Editing an antibody Fv against an HPr family phosphocarrier protein

The target, an HPr family phosphocarrier protein from Paraburkholderia: MVVMEGWVEVDRRWGRPGYEPTTVACIASGFVSEIVCFANGRFVNGKDAMSVMSLRVRPGTEVRIVATGPDEAAAVQAVCEVLGPQRAAADVYRQTC

The starting Fv: VH: EVQLVESGAEVKKPGSSVKVSCKASGYTFTDSDIHWVRQAPGQGLEWMGGIDLEDGTIYYAQKFQGRVTITADESTSTAYMELSSLRSEDTAVYYCAREEYSGRNLDVVWGQGTTVTVSS VL: QSALTQPASVSGSLGQSVTISCTGTSSDIVLLLFVSWYQQHPGKAPNLMIYETKRSSGVSNRFSGSKSGNTASLTISGLQAEDEADYYCSSFDRGQRSVFGGGTKLTVL

Computed backbone of the complex, before any changes:
Amino acid sequence: MVVMEGWVEVDRRWGRPGYEPTTVACIASGFVSEIVCFANGRFVNGKDAMSVMSLRVRPGTEVRIVATGPDEAAAVQAVCEVLGPQRAAADVYRQTC
Amino acid sequence: EVQLVESGAEVKKPGSSVKVSCKASGYTFTDSDIHWVRQAPGQGLEWMGGIDLEDGTIYYAQKFQGRVTITADESTSTAYMELSSLRSEDTAVYYCAREEYSGRNLDVVWGQGTTVTVSS
Amino acid sequence: QSALTQPASVSGSLGQSVTISCTGTSSDIVLLLFVSWYQQHPGKAPNLMIYETKRSSGVSNRFSGSKSGNTASLTISGLQAEDEADYYCSSFDRGQRSVFGGGTKLTVL
């Protein structure tokens, strides 16, 4: 099976409004692809906020993002961007979600 | 030095239960997962279940669901696996293993194994 | 039957190379994403050799791991007598959390 993957280090702003499990799930849910996140020995559905919360990520945690589907490359890029330090301003994501 | 020391060998009758202990040392007990893996004579490794000690989440292999109970005692840094309703095919060596993921790395330390023999 | 298939046995001569395969049999997206290789000598607990392509501490650079498609491979170069052992692959399975392959007996000729 061919999948798209990326790694991202969770940004220092994690836990603030716009930098939380619901933000990840909201952005991930905009894609057709199946999206799985891995951290702390767990794989979870990236489109489910409670599942993302169960990863217990903290600033500095490395998260692996895996997607398969017609928009898999864009999905990986978007989720890595939401979690990572190169992210656009939090206000953009809070307003969209 | 990370070490896992398991309890001694057991001989059990069919229908009984066995509880194997796994005492950890050399690290912070709650920072890692403990997994249980068995190996019947001449057979391969078979994952039974595990516990994420940071949040207490317990995982069981479907095959053992309902017969296996995994617990831990943080005060003694000891994990336990109890297998009930024993059958002769449960005769095996039972291992505990500590699994720690750190970024892209994995470290695994195994106990010495506990032989459980189930016979009439 | 395991979701991970390994040959029952492989053999190689001293100084040669062998490759042990581990093939995923399901469509689970996480199967073979993170593959671990364990070595087990008779009467002993398994030892982690490779996680993905990274060697565990103290493991010889004669051991290497790779993956292509639905197959992960452990390659052992410069075979030595002490390499004779059983080898297991392991990975994640969302339905069972963790799975092992059936194991491969390596005989050094």
């Amino acid at each position: 099976m061919v999948v798209m993957e990326g790694w991202v280090e969770v940004d220092r702003r994690w836990g603030r409004p716009g930098y939380e499990p619901t933000t990840v799930a909201c952005i991930a849910s905009g894609f057709v692809s199946e999206i799985v996140c891995f951290a702390n020995g767990r794989f979870v559905n990236g489109k489910d906020a409670m599942s993302v919360m169960s990863l217990r990520v903290r600033p500095g945690t490395e998260v692996r993002i895996v997607a398969t589907g017609p928009d898999e490359a864009a999905a990986v890029q978007a989720v890595c961007e939401v979690l990572g330090p190169q992210r656009a301003a939090a206000d953009v994501y809070r307003q969209t979600c | 030095e990370v070490q896992l020391v398991e309890s001694g060998a057991e001989v059990k009758k069919p229908g009984s239960s066995v509880k194997v202990s796994c005492k950890a040392s050399g690290y912070t007990f709650t920072d890692s997962d403990i997994h249980w893996v068995r190996q019947a004579p001449g057979q391969g490794l078979e994952w039974m279940g595990g516990i994420d000690l940071e949040d207490g989440t317990i995982y069981y292999a479907q095959k053992f669901q309902g017969r296996v109970t995994i617990t831990a005692d943080e005060s003694t840094s000891t994990a336990y696996m109890e297998l009930s309703s024993l059958r002769s095919e449960d005769t095996a060596v039972y291992y505990c293993a500590r699994e720690e993921y750190s970024g892209r790395n994995l470290d695994v330390v195994w106990g010495q194994g506990t032989t459980v023999t189930v016979s009439s | 039957q395991s979701a991970l298939t390994q040959p029952a046995s492989v053999s190689g001569s001293l100084g040669q190379s062998v490759t042990i395969s581990c093939t995923g049999t399901s469509s689970d997206i996480v199967l073979l994403l993170f593959v671990s290789w364990y070595q087990q000598h008779p009467g002993k607990a398994p030892n982690l050799m490779i996680y993905e392509t990274k060697r565990s501490s103290g493991v010889s650079n004669r051991f290497s791991g790779s993956k292509s498609g639905n197959t992960a491979s452990l390659t052992i170069s410069g075979l030595q007598a002490e390499d004779e052992a059983d080898y297991y692959c392991s990975s994640f399975d969302r339905g069972q959390r963790s799975v092992f392959g059936g194991g491969t007996k390596l005989t050094v000729l």

The site lies mostly on the target's strands, where W7, V36, F38, F43 and V66 form a hydrophobic surface among charged residues such as E34, E62 and R64. VL CDR-L1, VL CDR-L3 and VH CDR-H3 cover this surface, while VH CDR-H2 faces target R42 and R56.

Binder residues always carry VH or VL, and all others belong to the target. Numbering is sequential along each chain, with no antibody scheme applied. All structures and outcomes here are computed, and none has been checked by experiment. Each variant is made from the running best, initially the starting Fv.

True or false: with VL F34→L, the Fv no longer binds as well as the running best? False; it is predicted to bind about as well. The CDR-L1 phenylalanine lies against target W7, F38 and R64, whereas leucine reaches only F38, and a few CDR-L3 contacts shift. The ring's wider reach apparently adds little. The starting Fv remains the running best.

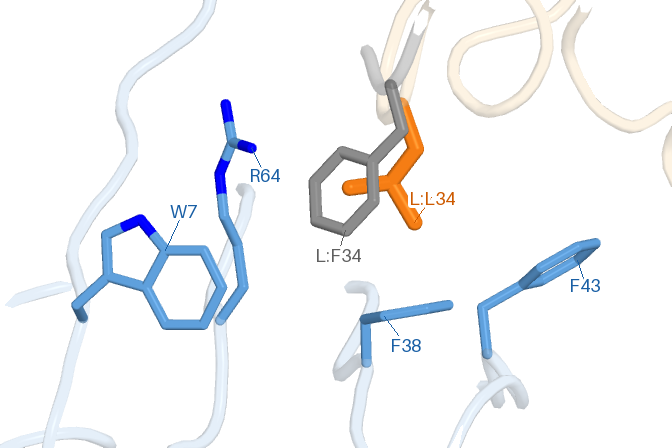
VL F34→L near target W7, F38, F43 and R64, with the old side chain gray, the new one orange and target residues blue. Each close-up shows one of several predicted models, with close polar atoms joined by dashes; the text counts only contacts that most of the models share.

Should the variant with VH T57→V, VL I29→P and VL V30→L be considered a downgrade? Yes, it is a predicted downgrade. VL I29 spreads across target V3, V36, V66, A67 and T68, while proline meets only M1. VL L30 moves from F43 to V36, and VH V57 lacks the hydroxyl that bonded to R42. Lost hydrophobic coverage is a plausible cause, though the edits cannot be judged separately.

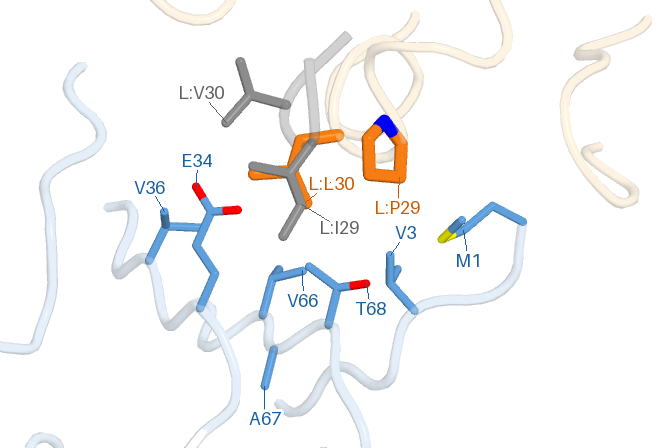
VL I29→P and VL V30→L, with target residues including M1, V3, V36 and V66.

Should I prioritize VL F34→S when choosing which binders to make? Yes; predicted binding rises. Serine gives up the ring's contacts with target W7, F38 and R64 and sits against F43, while VL F92 gains contact with G41. Since leucine brings no gain here, a small polar side chain may let the loops settle better than a bulky hydrophobic one does. This variant becomes the running best.

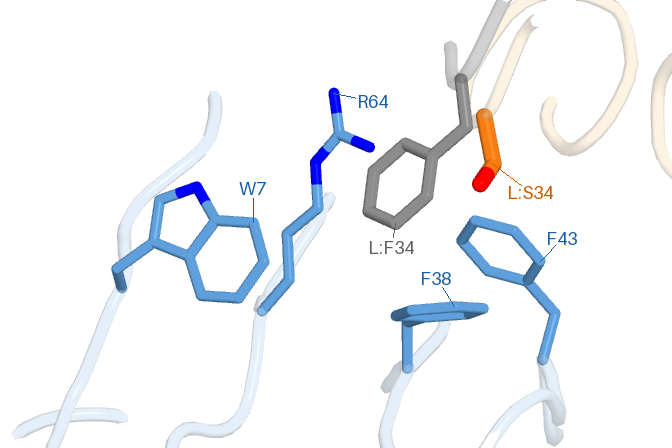
VL F34→S beside target W7, F38, F43 and R64.

Is VH T57→F worth a try? Not for binding; no real change is expected. In the running best this CDR-H2 threonine only grazes target R42, and phenylalanine finds no lasting partner. The extra hydrophobic surface seems to go unused, and the edit is left behind.

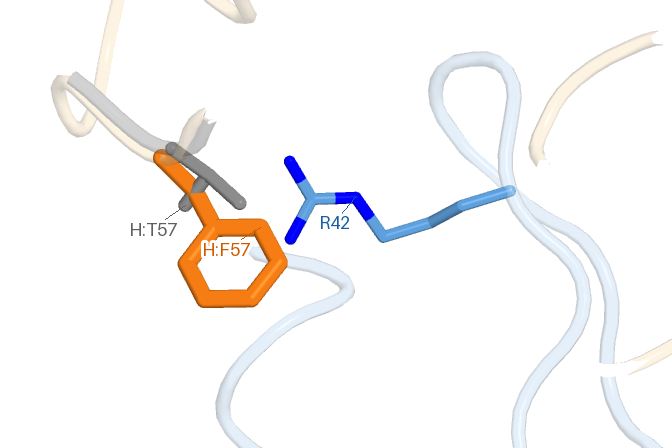
VH T57→F near target R42.

What do VH E99→A, VL V30→L and VL L32→M do to binding? They are predicted to weaken it. Neither VH position 99 nor VL position 32 holds a stable target contact, before or after. VL L30 again trades target F43 for V36, which makes it a suspect, although the other edits could affect loop shape indirectly.

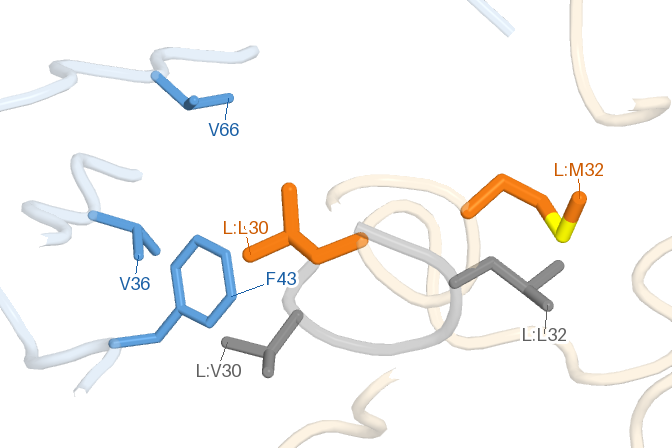
VL V30→L and VL L32→M with target V36, F43 and V66.

Would VH D33→Q, VL F92→L and VL Q96→N improve, impair or maintain binding? They improve it, by prediction. In CDR-L3, VL Q96 has no settled contact, but the shorter asparagine rests against target R42 and hydrogen bonds to the F43 backbone. VL L92 keeps F43 while releasing F38 and G41, and VH Q33 newly brushes N40 and G41. The backbone bond is an attractive explanation, but this variant does not isolate it. All three edits pass into the running best.

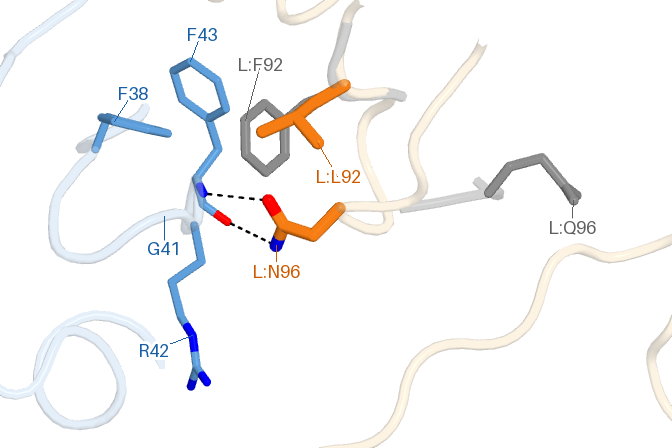
VL F92→L and VL Q96→N with target F38, G41, R42 and F43.

True or false: with VH R104→L, VL S27→N and VL I29→K, the Fv falls short of the running best? True; predicted binding is far weaker. VH L104 still touches target W7 and E62 but cannot form arginine's salt bridge. VL K29 keeps V3 and loses V66 and T68, and VL N27 loses a faint touch on M1. Placing a charge at a largely hydrophobic patch may account for part of the drop.

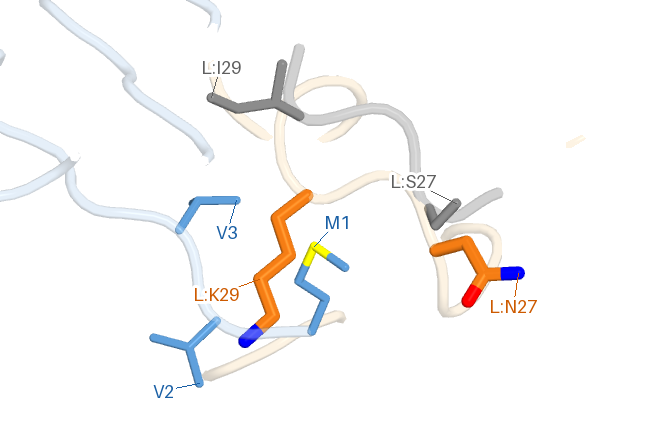
VL I29→K and VL S27→N near target M1, V2 and V3, with the old binder laid onto the new pose.

Does VH R104→K count as a downgrade from the running best? No, it is modelled as essentially a lateral move. Lysine preserves the CDR-H3 contact with target W7 but not the salt bridge to E62, and VH T57 regains a hydrogen bond to R42. The bridge appears dispensable, at least when a long, positive side chain remains beside the tryptophan. The running best keeps arginine.

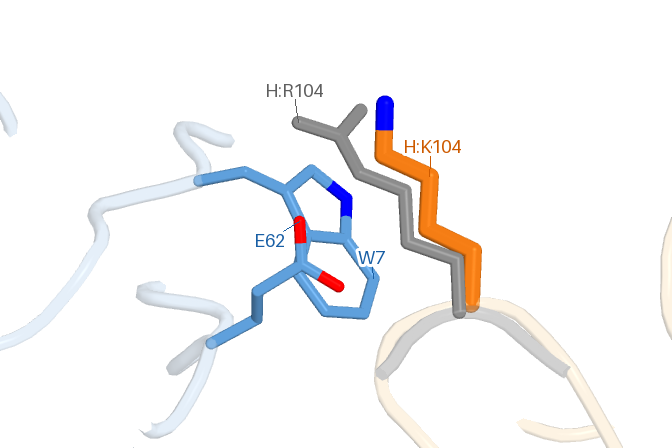
VH R104→K beside target W7 and E62.

Should I prioritize a variant with VH Y59→F, VH R104→Y and VL L33→R? No; predicted binding falls sharply. VH F59 loses the hydrogen bond to target R42, and VH Y104 keeps W7 without bridging to E62. VL R33 gains a salt bridge to E34 but gives up leucine's contact with V66. The new ion pair seems unable to offset the combined losses, whichever matters most.

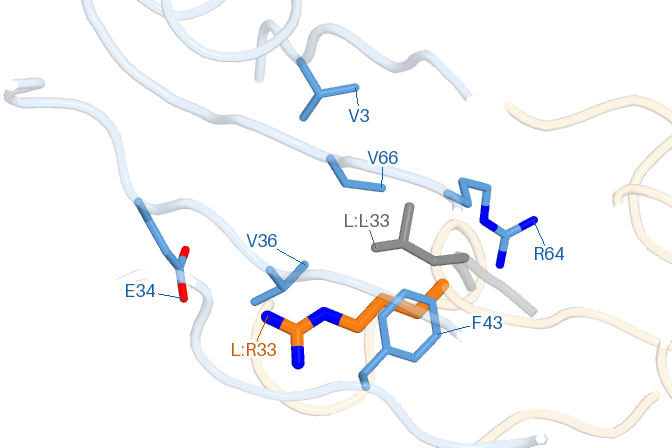
VL L33→R among target V3, E34, V36, F43, R64 and V66.

What about VH E54→Y, is it worth making? Probably not; binding is predicted to fall. The CDR-H2 glutamate lies against target R56 and forms a salt bridge with it. Tyrosine stays against R56 and hydrogen bonds to R58, but it is neutral. This single edit suggests that negative charge is worth more beside these arginines than a ring and a hydroxyl.

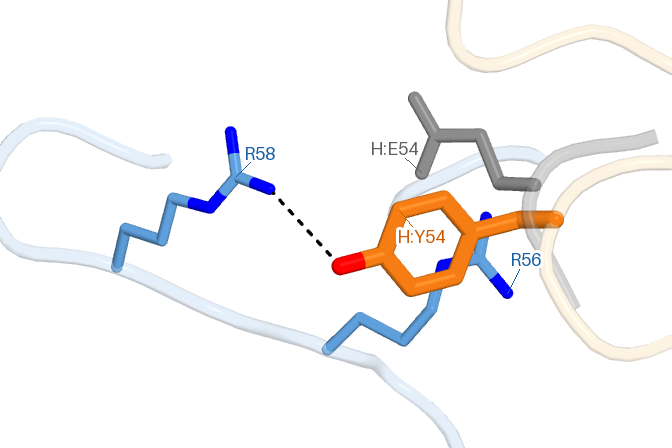
VH E54→Y beside target R56 and R58.

What happens to binding with VH D55→F, VH Y101→I and VL L92→V? It weakens greatly in the prediction. VH D55 forms salt bridges with both target R42 and R56, whereas phenylalanine merely leans on them. VH I101 keeps G41 but loses F38, and VL V92 still meets F43. Removing another acid from CDR-H2 is a likely contributor, though its share is unknown.

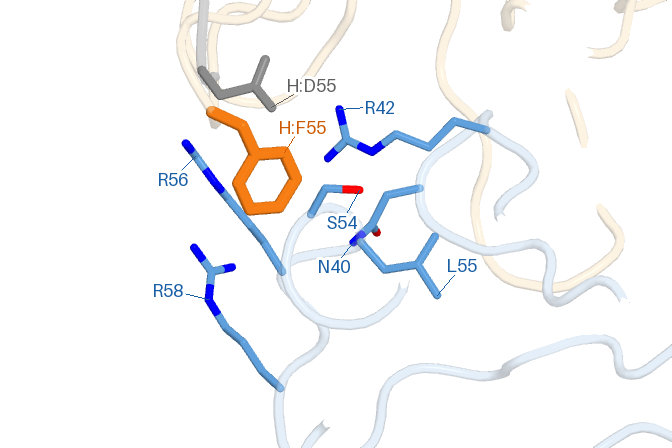
VH D55→F, with target residues including R42, R56 and R58.

Is VL D28→A likely to improve, impair or maintain binding? It is expected to impair it. The aspartate only skims target M1, and alanine has no stable contact, so direct interactions explain little. Neighboring VL I29 does lose T68, hinting that the aspartate helps position CDR-L1.

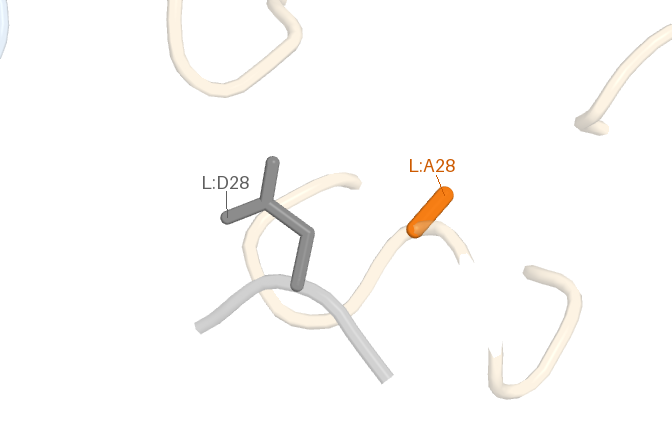
VL D28→A, with the old binder laid onto the new pose and no target residue close enough to draw.

True or false: VH Q33→K, VH D52→G and VH R104→Y leave the Fv binding less well? True, and by a large predicted margin. Glycine removes the salt bridges from VH D52 to target R42 and R56, and VH D55 also loses its bridge to R56. VH Y104 leaves W7 and touches E62 without an ion pair, while VH K33 gains a hydrogen bond to the G41 backbone. Disruption of the acidic cluster may well contribute, alongside the other edits.

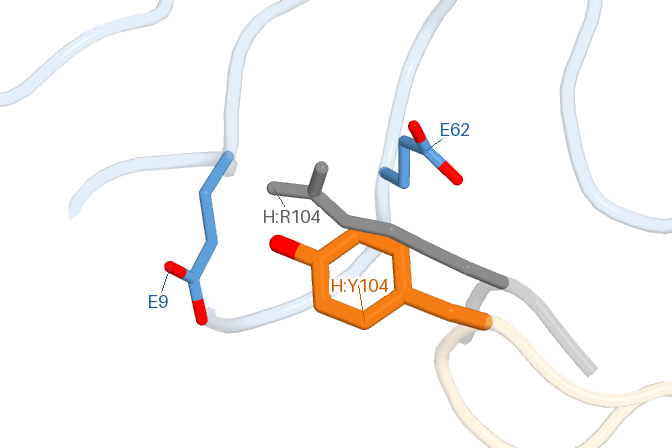
VH R104→Y near target E9 and E62, with the old binder laid onto the new pose.

Should VH R104→T be considered a downgrade? Yes, computed binding is weaker. Threonine retains contact with target W7 and loses the E62 salt bridge. Lysine does the same at no evident cost, so the missing bridge alone is not an adequate explanation. Length, positive charge or both probably matter here.

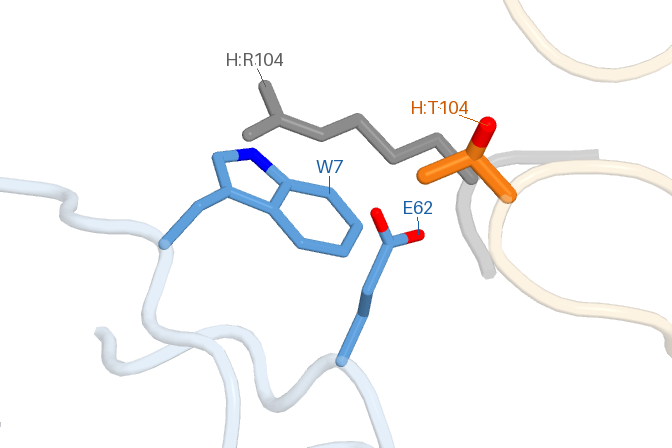
VH R104→T beside target W7 and E62.

Does a variant with VH D55→W, VL V30→Y and VL L92→A deserve priority? No; predicted binding drops steeply. VH W55 lies along target M53, S54 and R56 but forfeits the aspartate's salt bridges. VL Y30 leaves F43 for E34, V36 and V66, and VL A92 scarcely reaches F43. The new contacts apparently cannot make up for reduced charge pairing and a looser hold on F43 together.

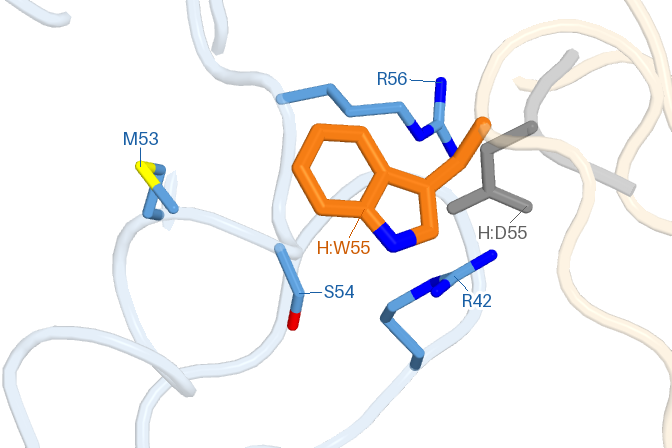
VH D55→W with target R42, M53, S54 and R56.

Would VL S34→N be worth it? Not for binding, which is expected to hold steady. Asparagine keeps serine's contact with target F43 and adds F38. This fits a preference for compact polar residues here, with no clear reward for the extra contact. Serine stays in the running best.

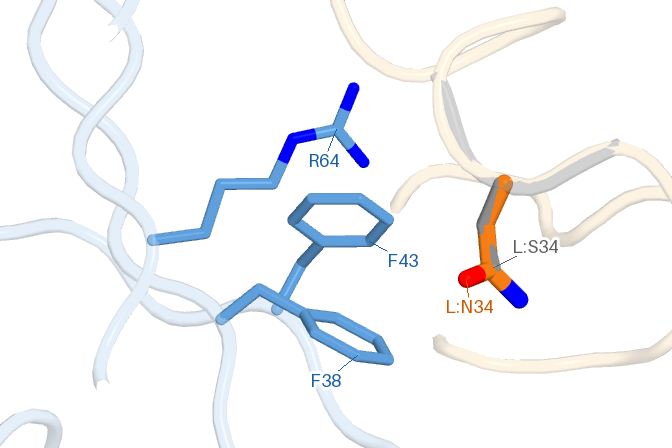
VL S34→N beside target F38, F43 and R64.

What does VL N96→L do to binding? It causes a large predicted loss. Leucine is similar in size and still rests on target R42, but it has no side-chain amide to bond with the F43 backbone. VH Y59 also loses its hydrogen bond to R42. Because the edit comes alone, it supports the view that this spot needs polar bonding as well as fit.

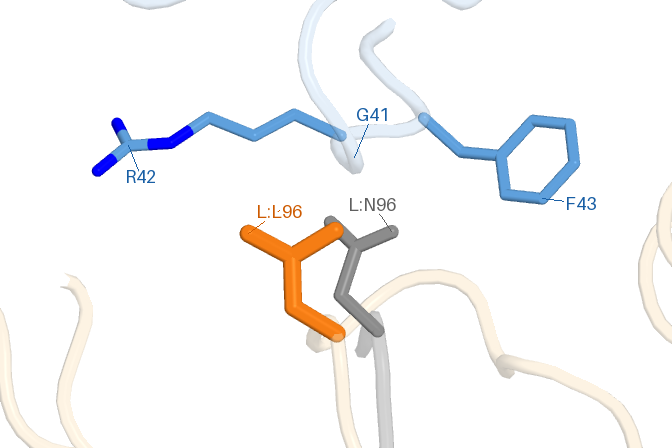
VL N96→L beside target G41, R42 and F43.

The best design overall carries VL F34→S together with VH D33→Q, VL F92→L and VL Q96→N. It is predicted to bind far better than the starting Fv, and its interface is modelled with confidence.

Its sequence: VH: EVQLVESGAEVKKPGSSVKVSCKASGYTFTDSQIHWVRQAPGQGLEWMGGIDLEDGTIYYAQKFQGRVTITADESTSTAYMELSSLRSEDTAVYYCAREEYSGRNLDVVWGQGTTVTVSS VL: QSALTQPASVSGSLGQSVTISCTGTSSDIVLLLSVSWYQQHPGKAPNLMIYETKRSSGVSNRFSGSKSGNTASLTISGLQAEDEADYYCSSLDRGNRSVFGGGTKLTVL

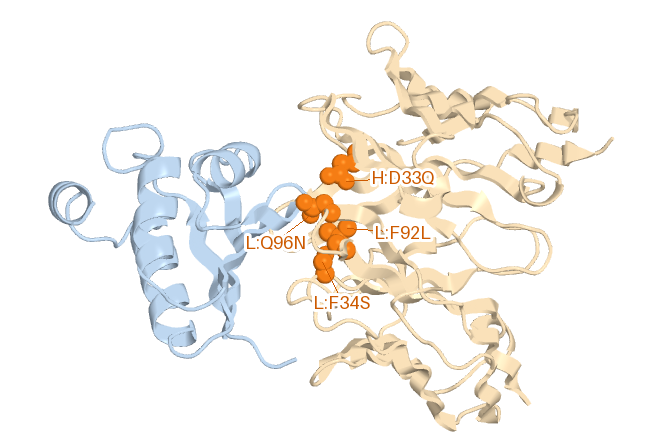
The whole final complex, with the target pale blue, the binder pale orange and side chains that differ from the start as orange spheres.

Against this target, the predictions favor an acidic CDR-H2, with VH D52, VH E54 and VH D55 facing the arginine pair R42 and R56. On the strands, they favor aliphatic side chains, with VL I29 over V3, V66 and T68, and VL V30, VL L33 and VL L92 around F43. Apart from VH E54, support for these residues comes from combined edits, as it does for VH Y59 at R42 and VH Y101 at F38.

Single edits give firmer guidance. The predictions favor serine or asparagine at VL position 34, asparagine at VL position 96 to bond with the F43 backbone, arginine or lysine at VH position 104 beside W7, and keeping VL D28 despite its slight contact. They argue against trading the CDR-H2 acids for aromatics, putting charges in place of VL I29 or VL L33, enlarging VL V30, and replacing the amide of VL N96 with a purely hydrophobic side chain.